# A Nanobody Against a Bacterial Hsp90-Activator-Like Domain: Side-Chain Swaps Across the Interface

## The two chains and the site

The target was the activator of Hsp90 ATPase homologue 1/2-like C-terminal domain-containing protein from Bacteria. The binder was a nanobody, a single antibody domain of 122 residues that reaches its target mainly through three loops, CDR1, CDR2 and CDR3. Both chains are numbered sequentially from their first residue.

Target sequence: MWKAWTTERGIRSFFSPDCRVDFKVDGRFEIFFDTSAPEGLQGSEGMRILAMERERMFSFTWNAPPDNPAIRSQRTFVNVHLFPLSGTRTRLLFRNIGYGQGDEWRRALQYFKNAWGNVVLPRLMYYLENGQYDWENPPDLLDYRLYRAER

Starting nanobody sequence: QVQLVESGGGSAQPGGSLRLSCAVSGSTFRIIKIGWFRQAPGKQRELVARIRRKGDITNYADSVKGRFTISRDNGWNTVYLQSNSLKPEDSAVYYCNVVKQSAWFYMLYHYWGQGTQVTVSS

The two are predicted to dock like this:
Amino acid sequence: MWKAWTTERGIRSFFSPDCRVDFKVDGRFEIFFDTSAPEGLQGSEGMRILAMERERMFSFTWNAPPDNPAIRSQRTFVNVHLFPLSGTRTRLLFRNIGYGQGDEWRRALQYFKNAWGNVVLPRLMYYLENGQYDWENPPDLLDYRLYRAER
Amino acid sequence: QVQLVESGGGSAQPGGSLRLSCAVSGSTFRIIKIGWFRQAPGKQRELVARIRRKGDITNYADSVKGRFTISRDNGWNTVYLQSNSLKPEDSAVYYCNVVKQSAWFYMLYHYWGQGTQVTVSS
Repeated sequence: MWKAWTTERGIRSFFSPDCRVDFKVDGRFEIFFDTSAPEGLQGSEGMRILAMERERMFSFTWNAPPDNPAIRSQRTFVNVHLFPLSGTRTRLLFRNIGYGQGDEWRRALQYFKNAWGNVVLPRLMYYLENGQYDWENPPDLLDYRLYRAER
Repeated sequence: QVQLVESGGGSAQPGGSLRLSCAVSGSTFRIIKIGWFRQAPGKQRELVARIRRKGDITNYADSVKGRFTISRDNGWNTVYLQSNSLKPEDSAVYYCNVVKQSAWFYMLYHYWGQGTQVTVSS
């Protein structure tokens, strides 16, 4: 779990195959989703690591896609907490916080709830159980989704 | 974004054939695969056949291998399921499924048709 979030190999395995990260406090945390777009519009450009506590906590800033420029100009925060349970099992607590008020922020919250809960975190669980996610022929992740019956 | 309409269902005798069609309207941009699922009463929906856009790679449920063939037109506007050597066990509602992948987060979006009934007499 820890290495998935805090190594380039880990990030490239479940988050995106394209990234620029510097794993230290105030290091870059840039995840690229659309490398054909102009620089600045490819992903989380300008985002930073806020905190690291080895094998316990990892935190970074986050932004919206370019198609929501009002929200993209602002930042939210992600906290990843790891709690050892037993032997080889760890509990993950994921929080994306710092949302503002109003309709645009409410839509952003719903978008990121789906993105984290039904896409990114399921892909992490798949990676940990099965190894490298196949970006060209992605498997069905329905069994890993956190929010059922949402369309 | 997309709408799916299945057709070609109906009744058949054991050993018979049906050709199912799925018409895809709207944008086919970022479609990565199209497939057929089926659901019999009291059972979970199950994959029947799927075709992946990259490489035209097909997959079939073991229960239909050698009897069913999935195919598509060049524009991915229509996907077909040729269902041969039909058995009573093939009776179900057949659903077309399209999967699109977004750039951001590589999100997968599933689109479903309303289904077409296939009934094979016992």

Structures and outcomes alike were computed, taken from a model's own judgement of the interface, and nothing was measured.

The site on the target combined several surfaces. One helix contributed Y111, F112, A115, V119, V120 and R123, and F15 lay at the end of another, next to the loop residues S16 and P17. F33 and D34 sat close by in sequence to the strand residue F32, and W62 belonged to a second strand. Loops supplied L41, Q42 and G43, then P65 and P66, and finally the stretch from W135 to D140, which included the acidic E136. The site was therefore rich in aromatic and other nonpolar side chains, with a few charges among them.

The model did not place the starting nanobody on this site with any confidence. Each trial below altered the best design so far, called the current lead, and was compared with it.

## CDR3 and CDR2 beside the W135–N137 loop

Trial 1 made the swap Y106K in CDR3. Because the starting complex lacked a trustworthy placement, the contacts of the binder's Y106 could not be stated. The swap was predicted to be neutral, and the current lead stayed as it was. In the new model K106 lay against the target's W135, but the contacts alone did not explain why the exchange made so little difference.

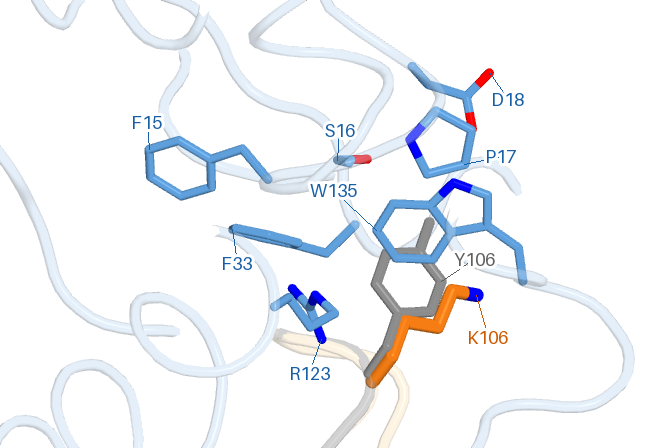
Close-up of Y106K, with the old side chain in gray, the new one in orange and target residues including S16, F33, R123 and W135 in blue. Throughout, dashed lines are the polar contacts of just the one model drawn; some don't hold up in repeat predictions, and the text doesn't count them.

Trial 2 turned to CDR2 with R52T. Here too, the contacts of the old residue, R52, were unknown. The swap was predicted to improve binding, and T52 was carried forward. The model now placed T52 against the target's N137, with a hydrogen bond between them. R52 had stood in a loop already crowded with arginine and lysine, so removing one positive charge may have helped.

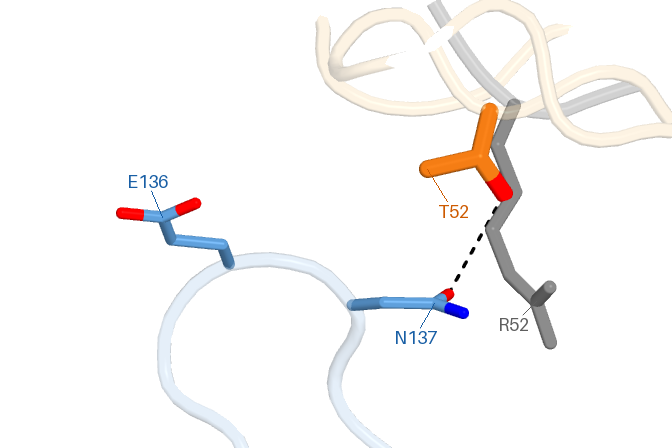
Close-up of R52T beside target residues E136 and N137.

Trial 3 combined K54N in CDR2 with Q101A in CDR3. In the current lead, K54 formed a salt bridge with the target's E136, while the side chain of Q101 hydrogen-bonded to the backbone of W135. Together the swaps were predicted to weaken binding strongly, and neither was kept. The model lost its confident placement, so no new contacts could be read. Asparagine has no charge to offer E136 and alanine cannot form a side-chain hydrogen bond, so either swap might have contributed; the trial did not separate them.

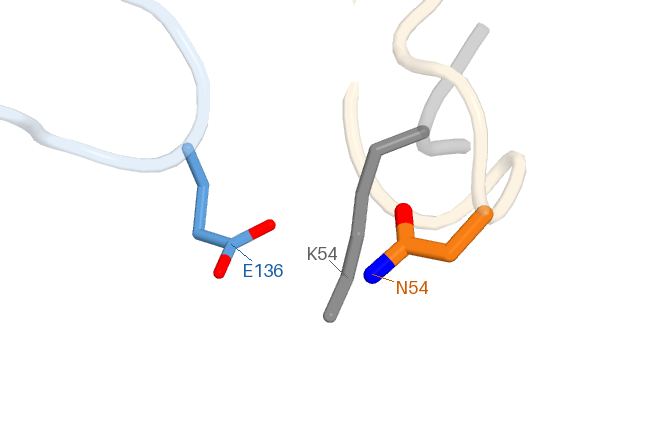
Close-up of K54N facing target residue E136.

## CDR3 against F33, W62 and the helix

Trial 4 tested F105Q. The binder's F105 packed on F15, F33, W62, Y111, F112, A115, W116 and V120 of the target, and its backbone hydrogen-bonded to R123. Predicted affinity was far lower with glutamine, and F105 was retained. No reliable pose remained to show what Q105 touched. A likely reason is that a polar side chain was poorly suited to these largely nonpolar surroundings.

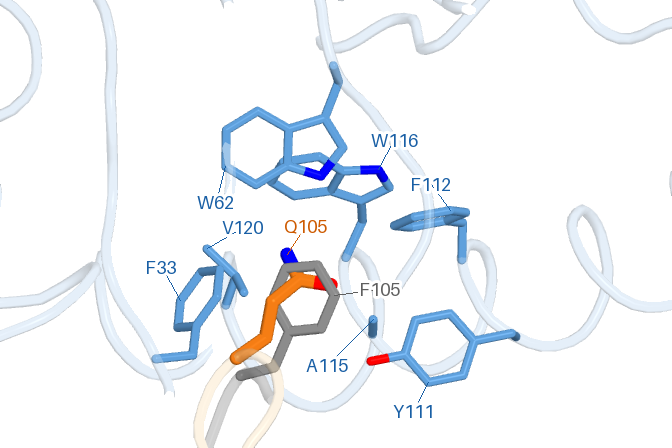
Close-up of F105Q among target residues F33, W62, Y111, F112, A115, W116 and V120.

Trial 5 paired F105Q with A103G. The binder's A103 packed on the target's D34, and F105 had the broad contacts just described. The pair was predicted to be severely deleterious and was set aside. With no dependable placement, the contribution of G103 could not be judged, especially as F105Q alone had given a similarly large predicted loss.

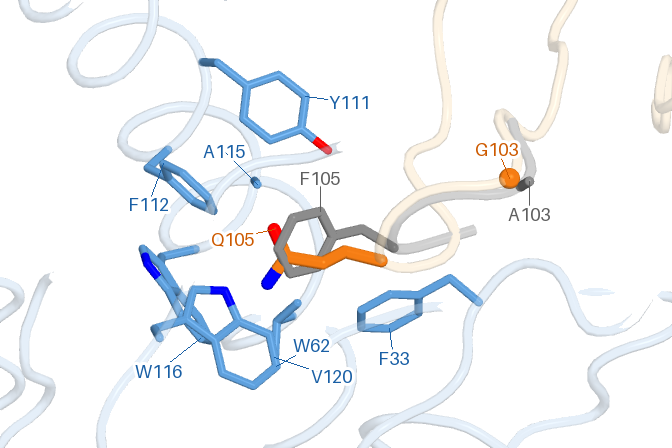
Close-up of F105Q and A103G, with target residues including F33, W62, Y111 and W116.

Trial 6 made three swaps in CDR3: Q101M, F105Q and Y106H. Before them, Q101 hydrogen-bonded to the backbone of W135, F105 packed among the target's aromatic residues, and Y106 touched S16, P17, F33 and W135. The combination was predicted to weaken binding by a large margin, so the lead was unchanged. The new contacts were unresolved. F105Q was again a plausible cause, which left the effects of M101 and H106 hidden.

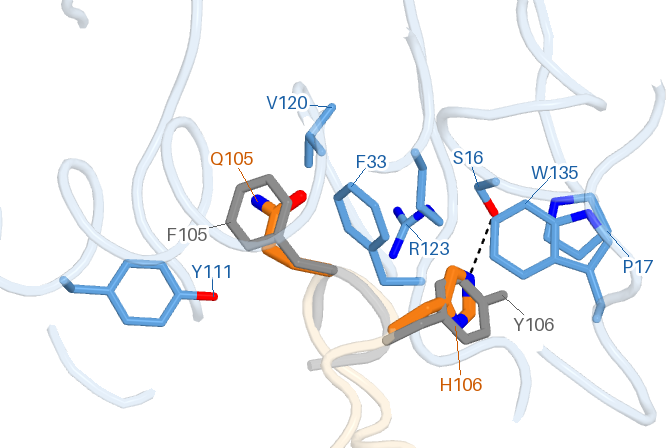
Close-up of F105Q and Y106H near target residues S16, P17, F33, Y111, V120, R123 and W135.

Trial 7 made the single swap F105I, replacing the same broadly packed phenylalanine with a branched, nonpolar residue. It was predicted to impair binding greatly, and F105 stayed. The model gave no confident position for I105. Since isoleucine is nonpolar too, greasiness alone was evidently not enough; the missing aromatic ring may have mattered.

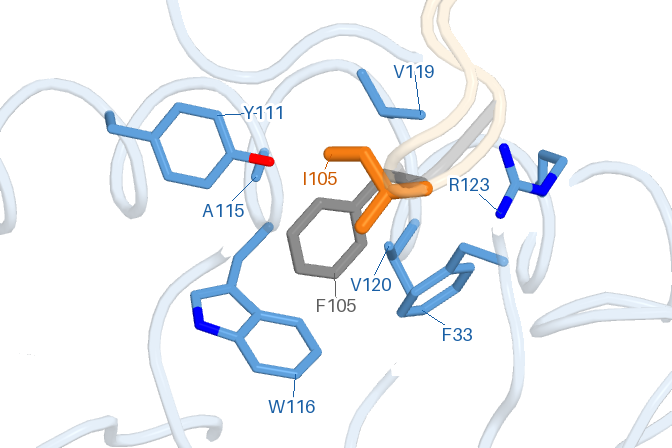
Close-up of F105I with target residues including F33, Y111, A115, W116 and R123.

Trial 8 made A103D. The binder's A103 packed on the target's D34. Aspartate was predicted to be plainly deleterious, though less so than the swaps at position 105, and A103 was kept. The new contacts could not be read with confidence, but placing a second negative charge near D34 would be expected to cause repulsion.

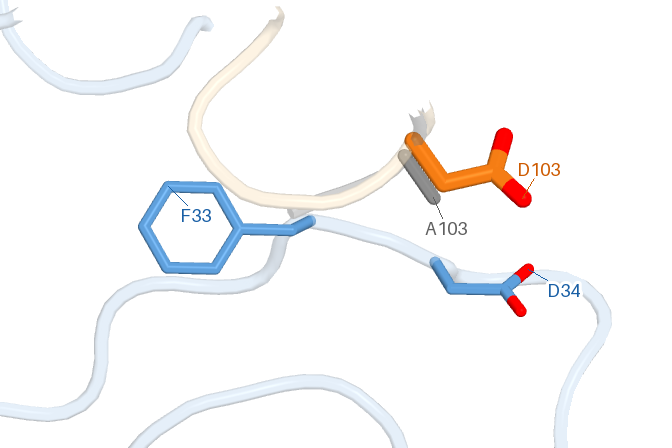
Close-up of A103D beside target residues F33 and D34.

Trial 9 joined T52I in CDR2 to F105Q and M107I in CDR3. T52 hydrogen-bonded to and packed on N137, F105 filled its aromatic surroundings, and M107 packed on Y111, A115 and V119. Predicted affinity fell sharply, and all three swaps were dropped. No trusted pose remained. F105Q by itself could account for a loss of this size, so the trial said little about I52 or I107.

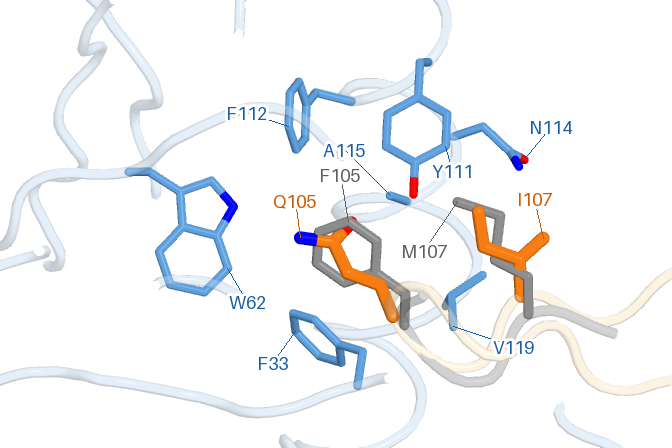
Close-up of F105Q and M107I with target residues including F33, W62, Y111, N114 and V119.

## CDR3 between the L41–G43 loop and W135

Trial 10 brought together Q101M, W104Y and Y106H. In the current lead, Q101 hydrogen-bonded to the backbone of W135, W104 packed on F33, G43, A64, P65 and P66, and Y106 touched S16, P17, F33 and W135. The set was predicted to strengthen binding, and all three swaps were carried forward. M101 now packed on P138. Y104 kept most of the old packing, added Q42, and its side chain hydrogen-bonded to the backbone of L41 and G43. H106 retained its neighbors and gained a hydrogen bond to S16, while its backbone bonded to R123. The added polar contacts may have helped, but the trial did not show which swap mattered most.

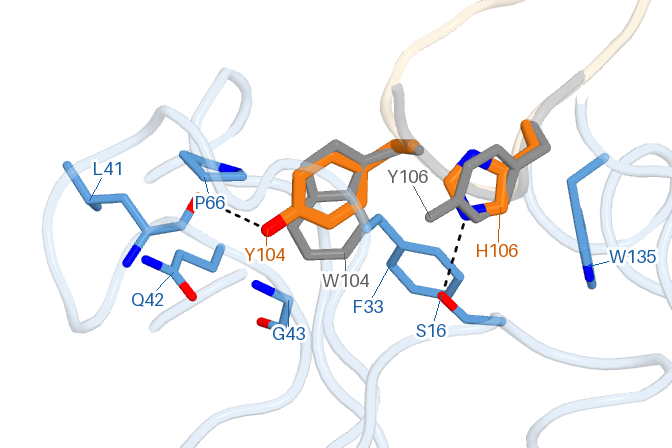
Close-up of W104Y and Y106H near target residues S16, F33, L41, Q42, G43, P66 and W135.

Trial 11 made Y104H, F105L and H110T. Y104 had the contacts just described, F105 still packed on F33, W62 and the helix, and H110 had no steady contact with the target. Together the swaps were predicted to weaken binding plainly, and none was kept. H104 packed on F33, P65, Y111 and F112 and hydrogen-bonded to Y111, but its bonds to L41 and G43 were gone. L105 no longer touched W62, A115 or W116, although its backbone still bonded to R123. The lost contacts at both positions may have contributed, and their shares could not be divided.

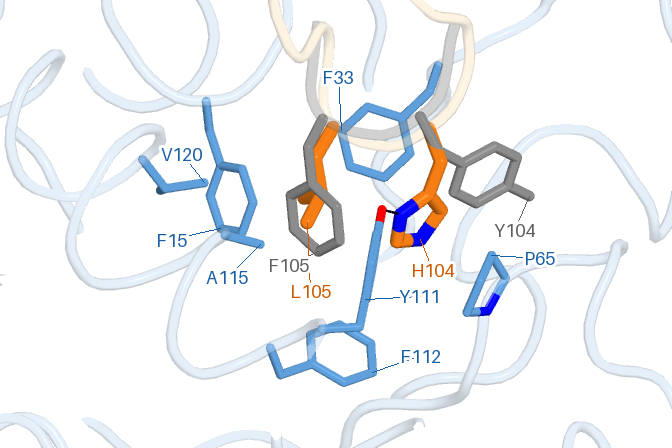
Close-up of F105L and Y104H with target residues including F15, F33, P65, Y111 and F112.

## CDR2 at E136 and N137, and the center of CDR3

Trial 12 made T52I alone. In the current lead, T52 only grazed the target's E136 and N137. The swap was predicted to be beneficial, and I52 was carried forward. I52 packed on N137, and the binder's R50 gained a hydrogen bond to the same residue. The larger nonpolar side chain probably offered more surface for contact.

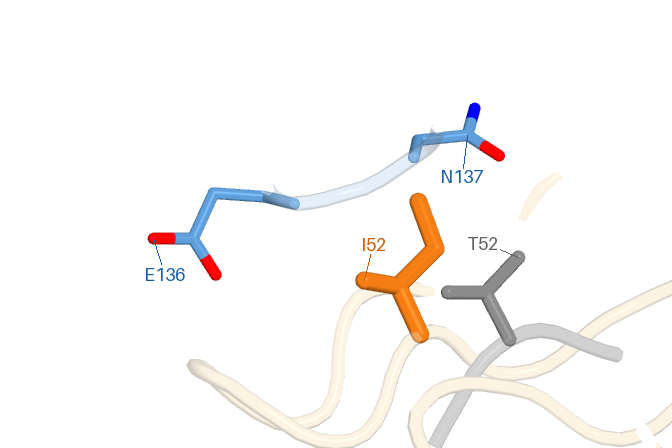
Close-up of T52I beside target residues E136 and N137.

Trial 13 placed F105Q in this new lead. F105 packed on F33, W62, Y111, F112, A115, W116 and V120, and its backbone hydrogen-bonded to R123. The swap was predicted to weaken binding severely, and F105 remained. The confident pose disappeared, consistent with the earlier inference that glutamine's polarity was a poor match here.

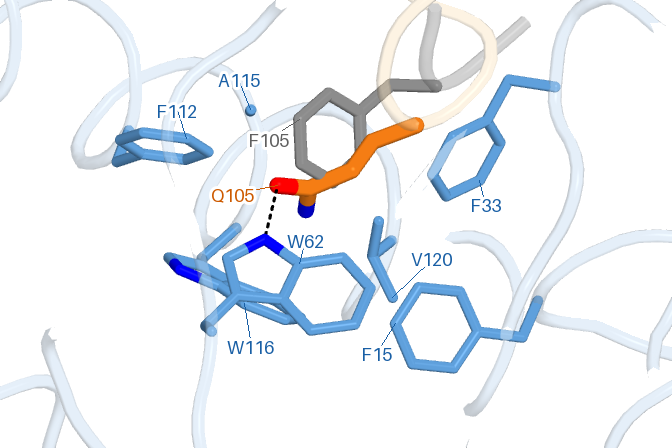
Close-up of F105Q with target residues F15, F33, W62, F112, A115, W116 and V120.

Trial 14 combined K54A with F105Q. K54 held its salt bridge to E136, and F105 had the same contacts as before. Predicted affinity was much lower, and both swaps were rejected. No new contacts were reliable. Alanine could not have paired with E136, but the presence of F105Q prevented any separate verdict on K54A.

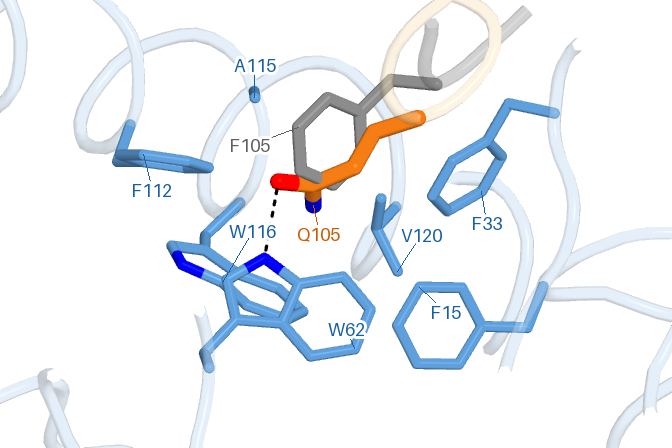
Close-up of the F105Q swap made alongside K54A, showing target residues including F33, W62, F112 and W116.

Trial 15 joined I57R in CDR2 to F105Y in CDR3. I57 had no steady contact with the target, whereas F105 packed broadly on its aromatic surroundings. The pair was predicted to improve binding, and both swaps were carried forward. R57 formed a salt bridge with E136. Y105 kept most of the packing, lost contact with W116 and gained a hydrogen bond to W62; its backbone bond to R123 persisted. Y104 also came to rest on D34, while R50 lost its bond to N137. The new polar and charged contacts were a likely source of the gain, but the two swaps were not tested apart.

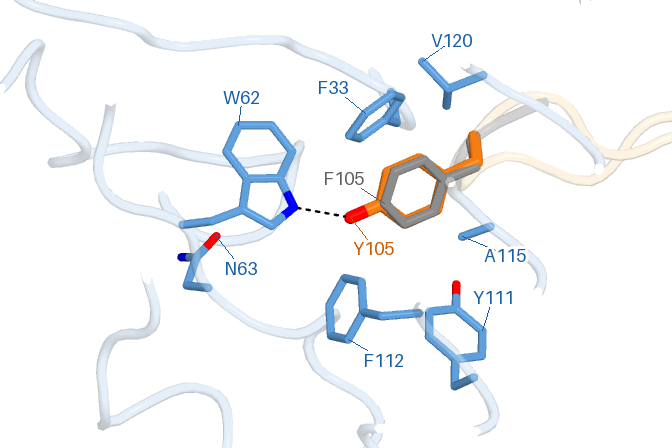
Close-up of F105Y with target residues F33, W62, N63, Y111, F112, A115 and V120.

Trial 16 made Y105H. Y105 packed on F33, W62, Y111, F112, A115 and V120, with a side-chain hydrogen bond to W62. Histidine was predicted to impair binding plainly, so Y105 was kept. H105 hydrogen-bonded to both W62 and Y111 but no longer packed on W62. Elsewhere, Y104 lost D34 and H106 lost P17. Histidine's smaller, more polar ring may have filled the site less well.

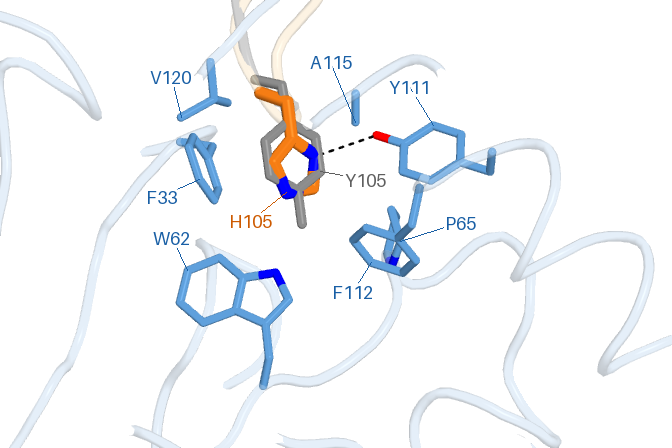
Close-up of Y105H with target residues F33, W62, P65, Y111, F112, A115 and V120.

## CDR3 position 106 near S16 and W135

Trial 17 made H106I. H106 hydrogen-bonded to S16, packed on S16, P17, F33 and W135, and bonded to R123 through its backbone. Isoleucine was predicted to be strongly deleterious, and H106 stayed. No confident pose survived. Isoleucine has neither a ring nor a polar group to bond with S16, which may explain the loss.

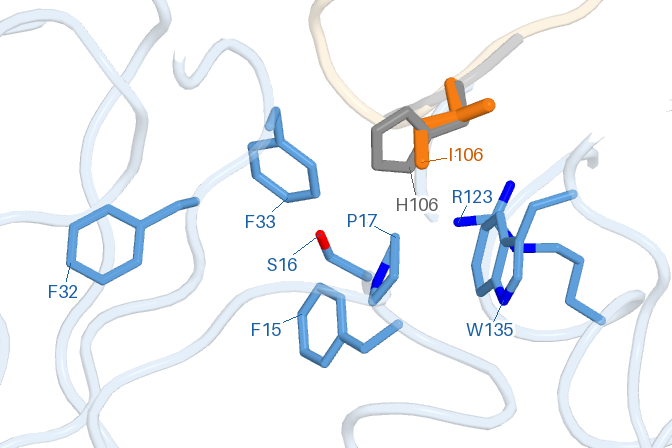
Close-up of H106I with target residues including S16, P17, F33, R123 and W135.

Trial 18 paired I52R in CDR2 with H106Y in CDR3. I52 packed on N137, and H106 had the contacts just listed. The pair was predicted to weaken binding greatly, and neither swap was adopted. R52 still packed on N137. Y106 kept the packing and the bond to S16, and its side chain hydrogen-bonded to the backbone of F33, but the backbone bond to R123 was absent. The binder's K33 lost its hydrogen bonds to N137 and P138, and R57 lost its salt bridge with E136. Crowding from the extra positive charge of R52 was one possible cause, though H106Y could not be excluded.

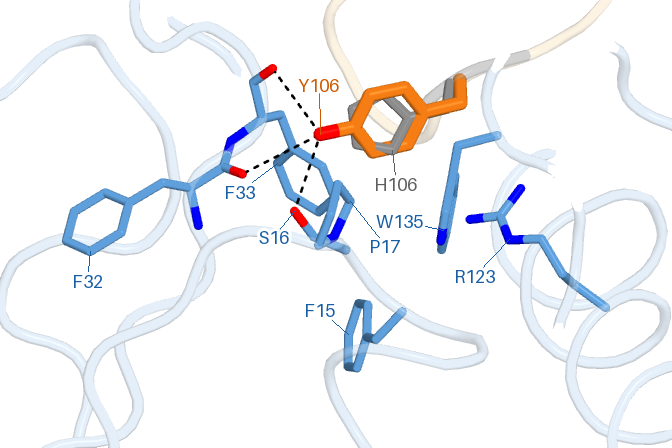
Close-up of H106Y with target residues including S16, P17, F32, F33, R123 and W135.

## The final interface

The best design overall was the lead from trial 15. It carried R52I, I57R, Q101M, W104Y, F105Y and Y106H relative to the start, and its predicted affinity was far higher. The model's confidence in this interface was only moderate.

Final nanobody sequence: QVQLVESGGGSAQPGGSLRLSCAVSGSTFRIIKIGWFRQAPGKQRELVARIIRKGDRTNYADSVKGRFTISRDNGWNTVYLQSNSLKPEDSAVYYCNVVKMSAYYHMLYHYWGQGTQVTVSS

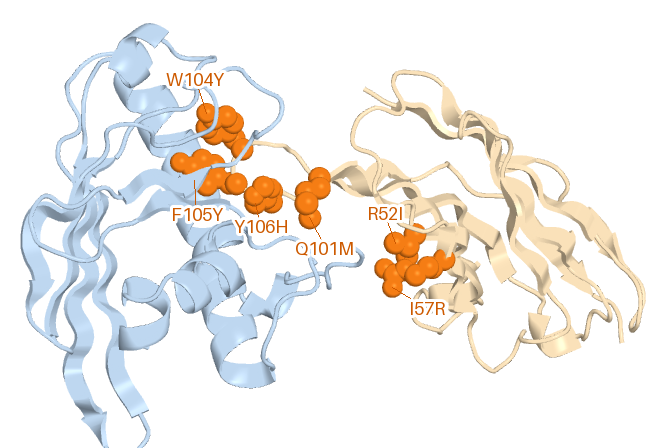
The whole final complex, with the target in pale blue, the binder in pale orange and the side chains that differ from the start shown as orange spheres.

## What this target wants from a binder

The predictions favored a large aromatic side chain at binder position 105, facing F33, W62 and the helix from Y111 to V120. Phenylalanine and tyrosine served there, with tyrosine ahead only in company with I57R. Glutamine and isoleucine were strongly disfavored and histidine plainly so, while leucine was tested only in a losing combination.

At position 106, histidine suited the corner formed by S16, P17, F33 and W135, and isoleucine did not. The case against tyrosine was less certain because it was tested against histidine only alongside other swaps. Tyrosine at 104 offered both packing and hydrogen bonds to the L41–G43 loop, but its benefit was never isolated. At 103, small alanine was preferred to aspartate, whose negative charge would face D34.

In CDR2, position 52 favored isoleucine over threonine, and threonine over arginine. Positive charge appeared more useful where it could meet E136, as K54 and R57 did, although neither residue's contribution was tested alone. M101, resting on P138, was likewise supported only as part of a group.

Overall, the predictions favored a broad aromatic center in CDR3, polar groups placed where the target could answer them, and positive charge directed at E136. They advised against polar or ringless replacements at 105 and added negative charge beside D34.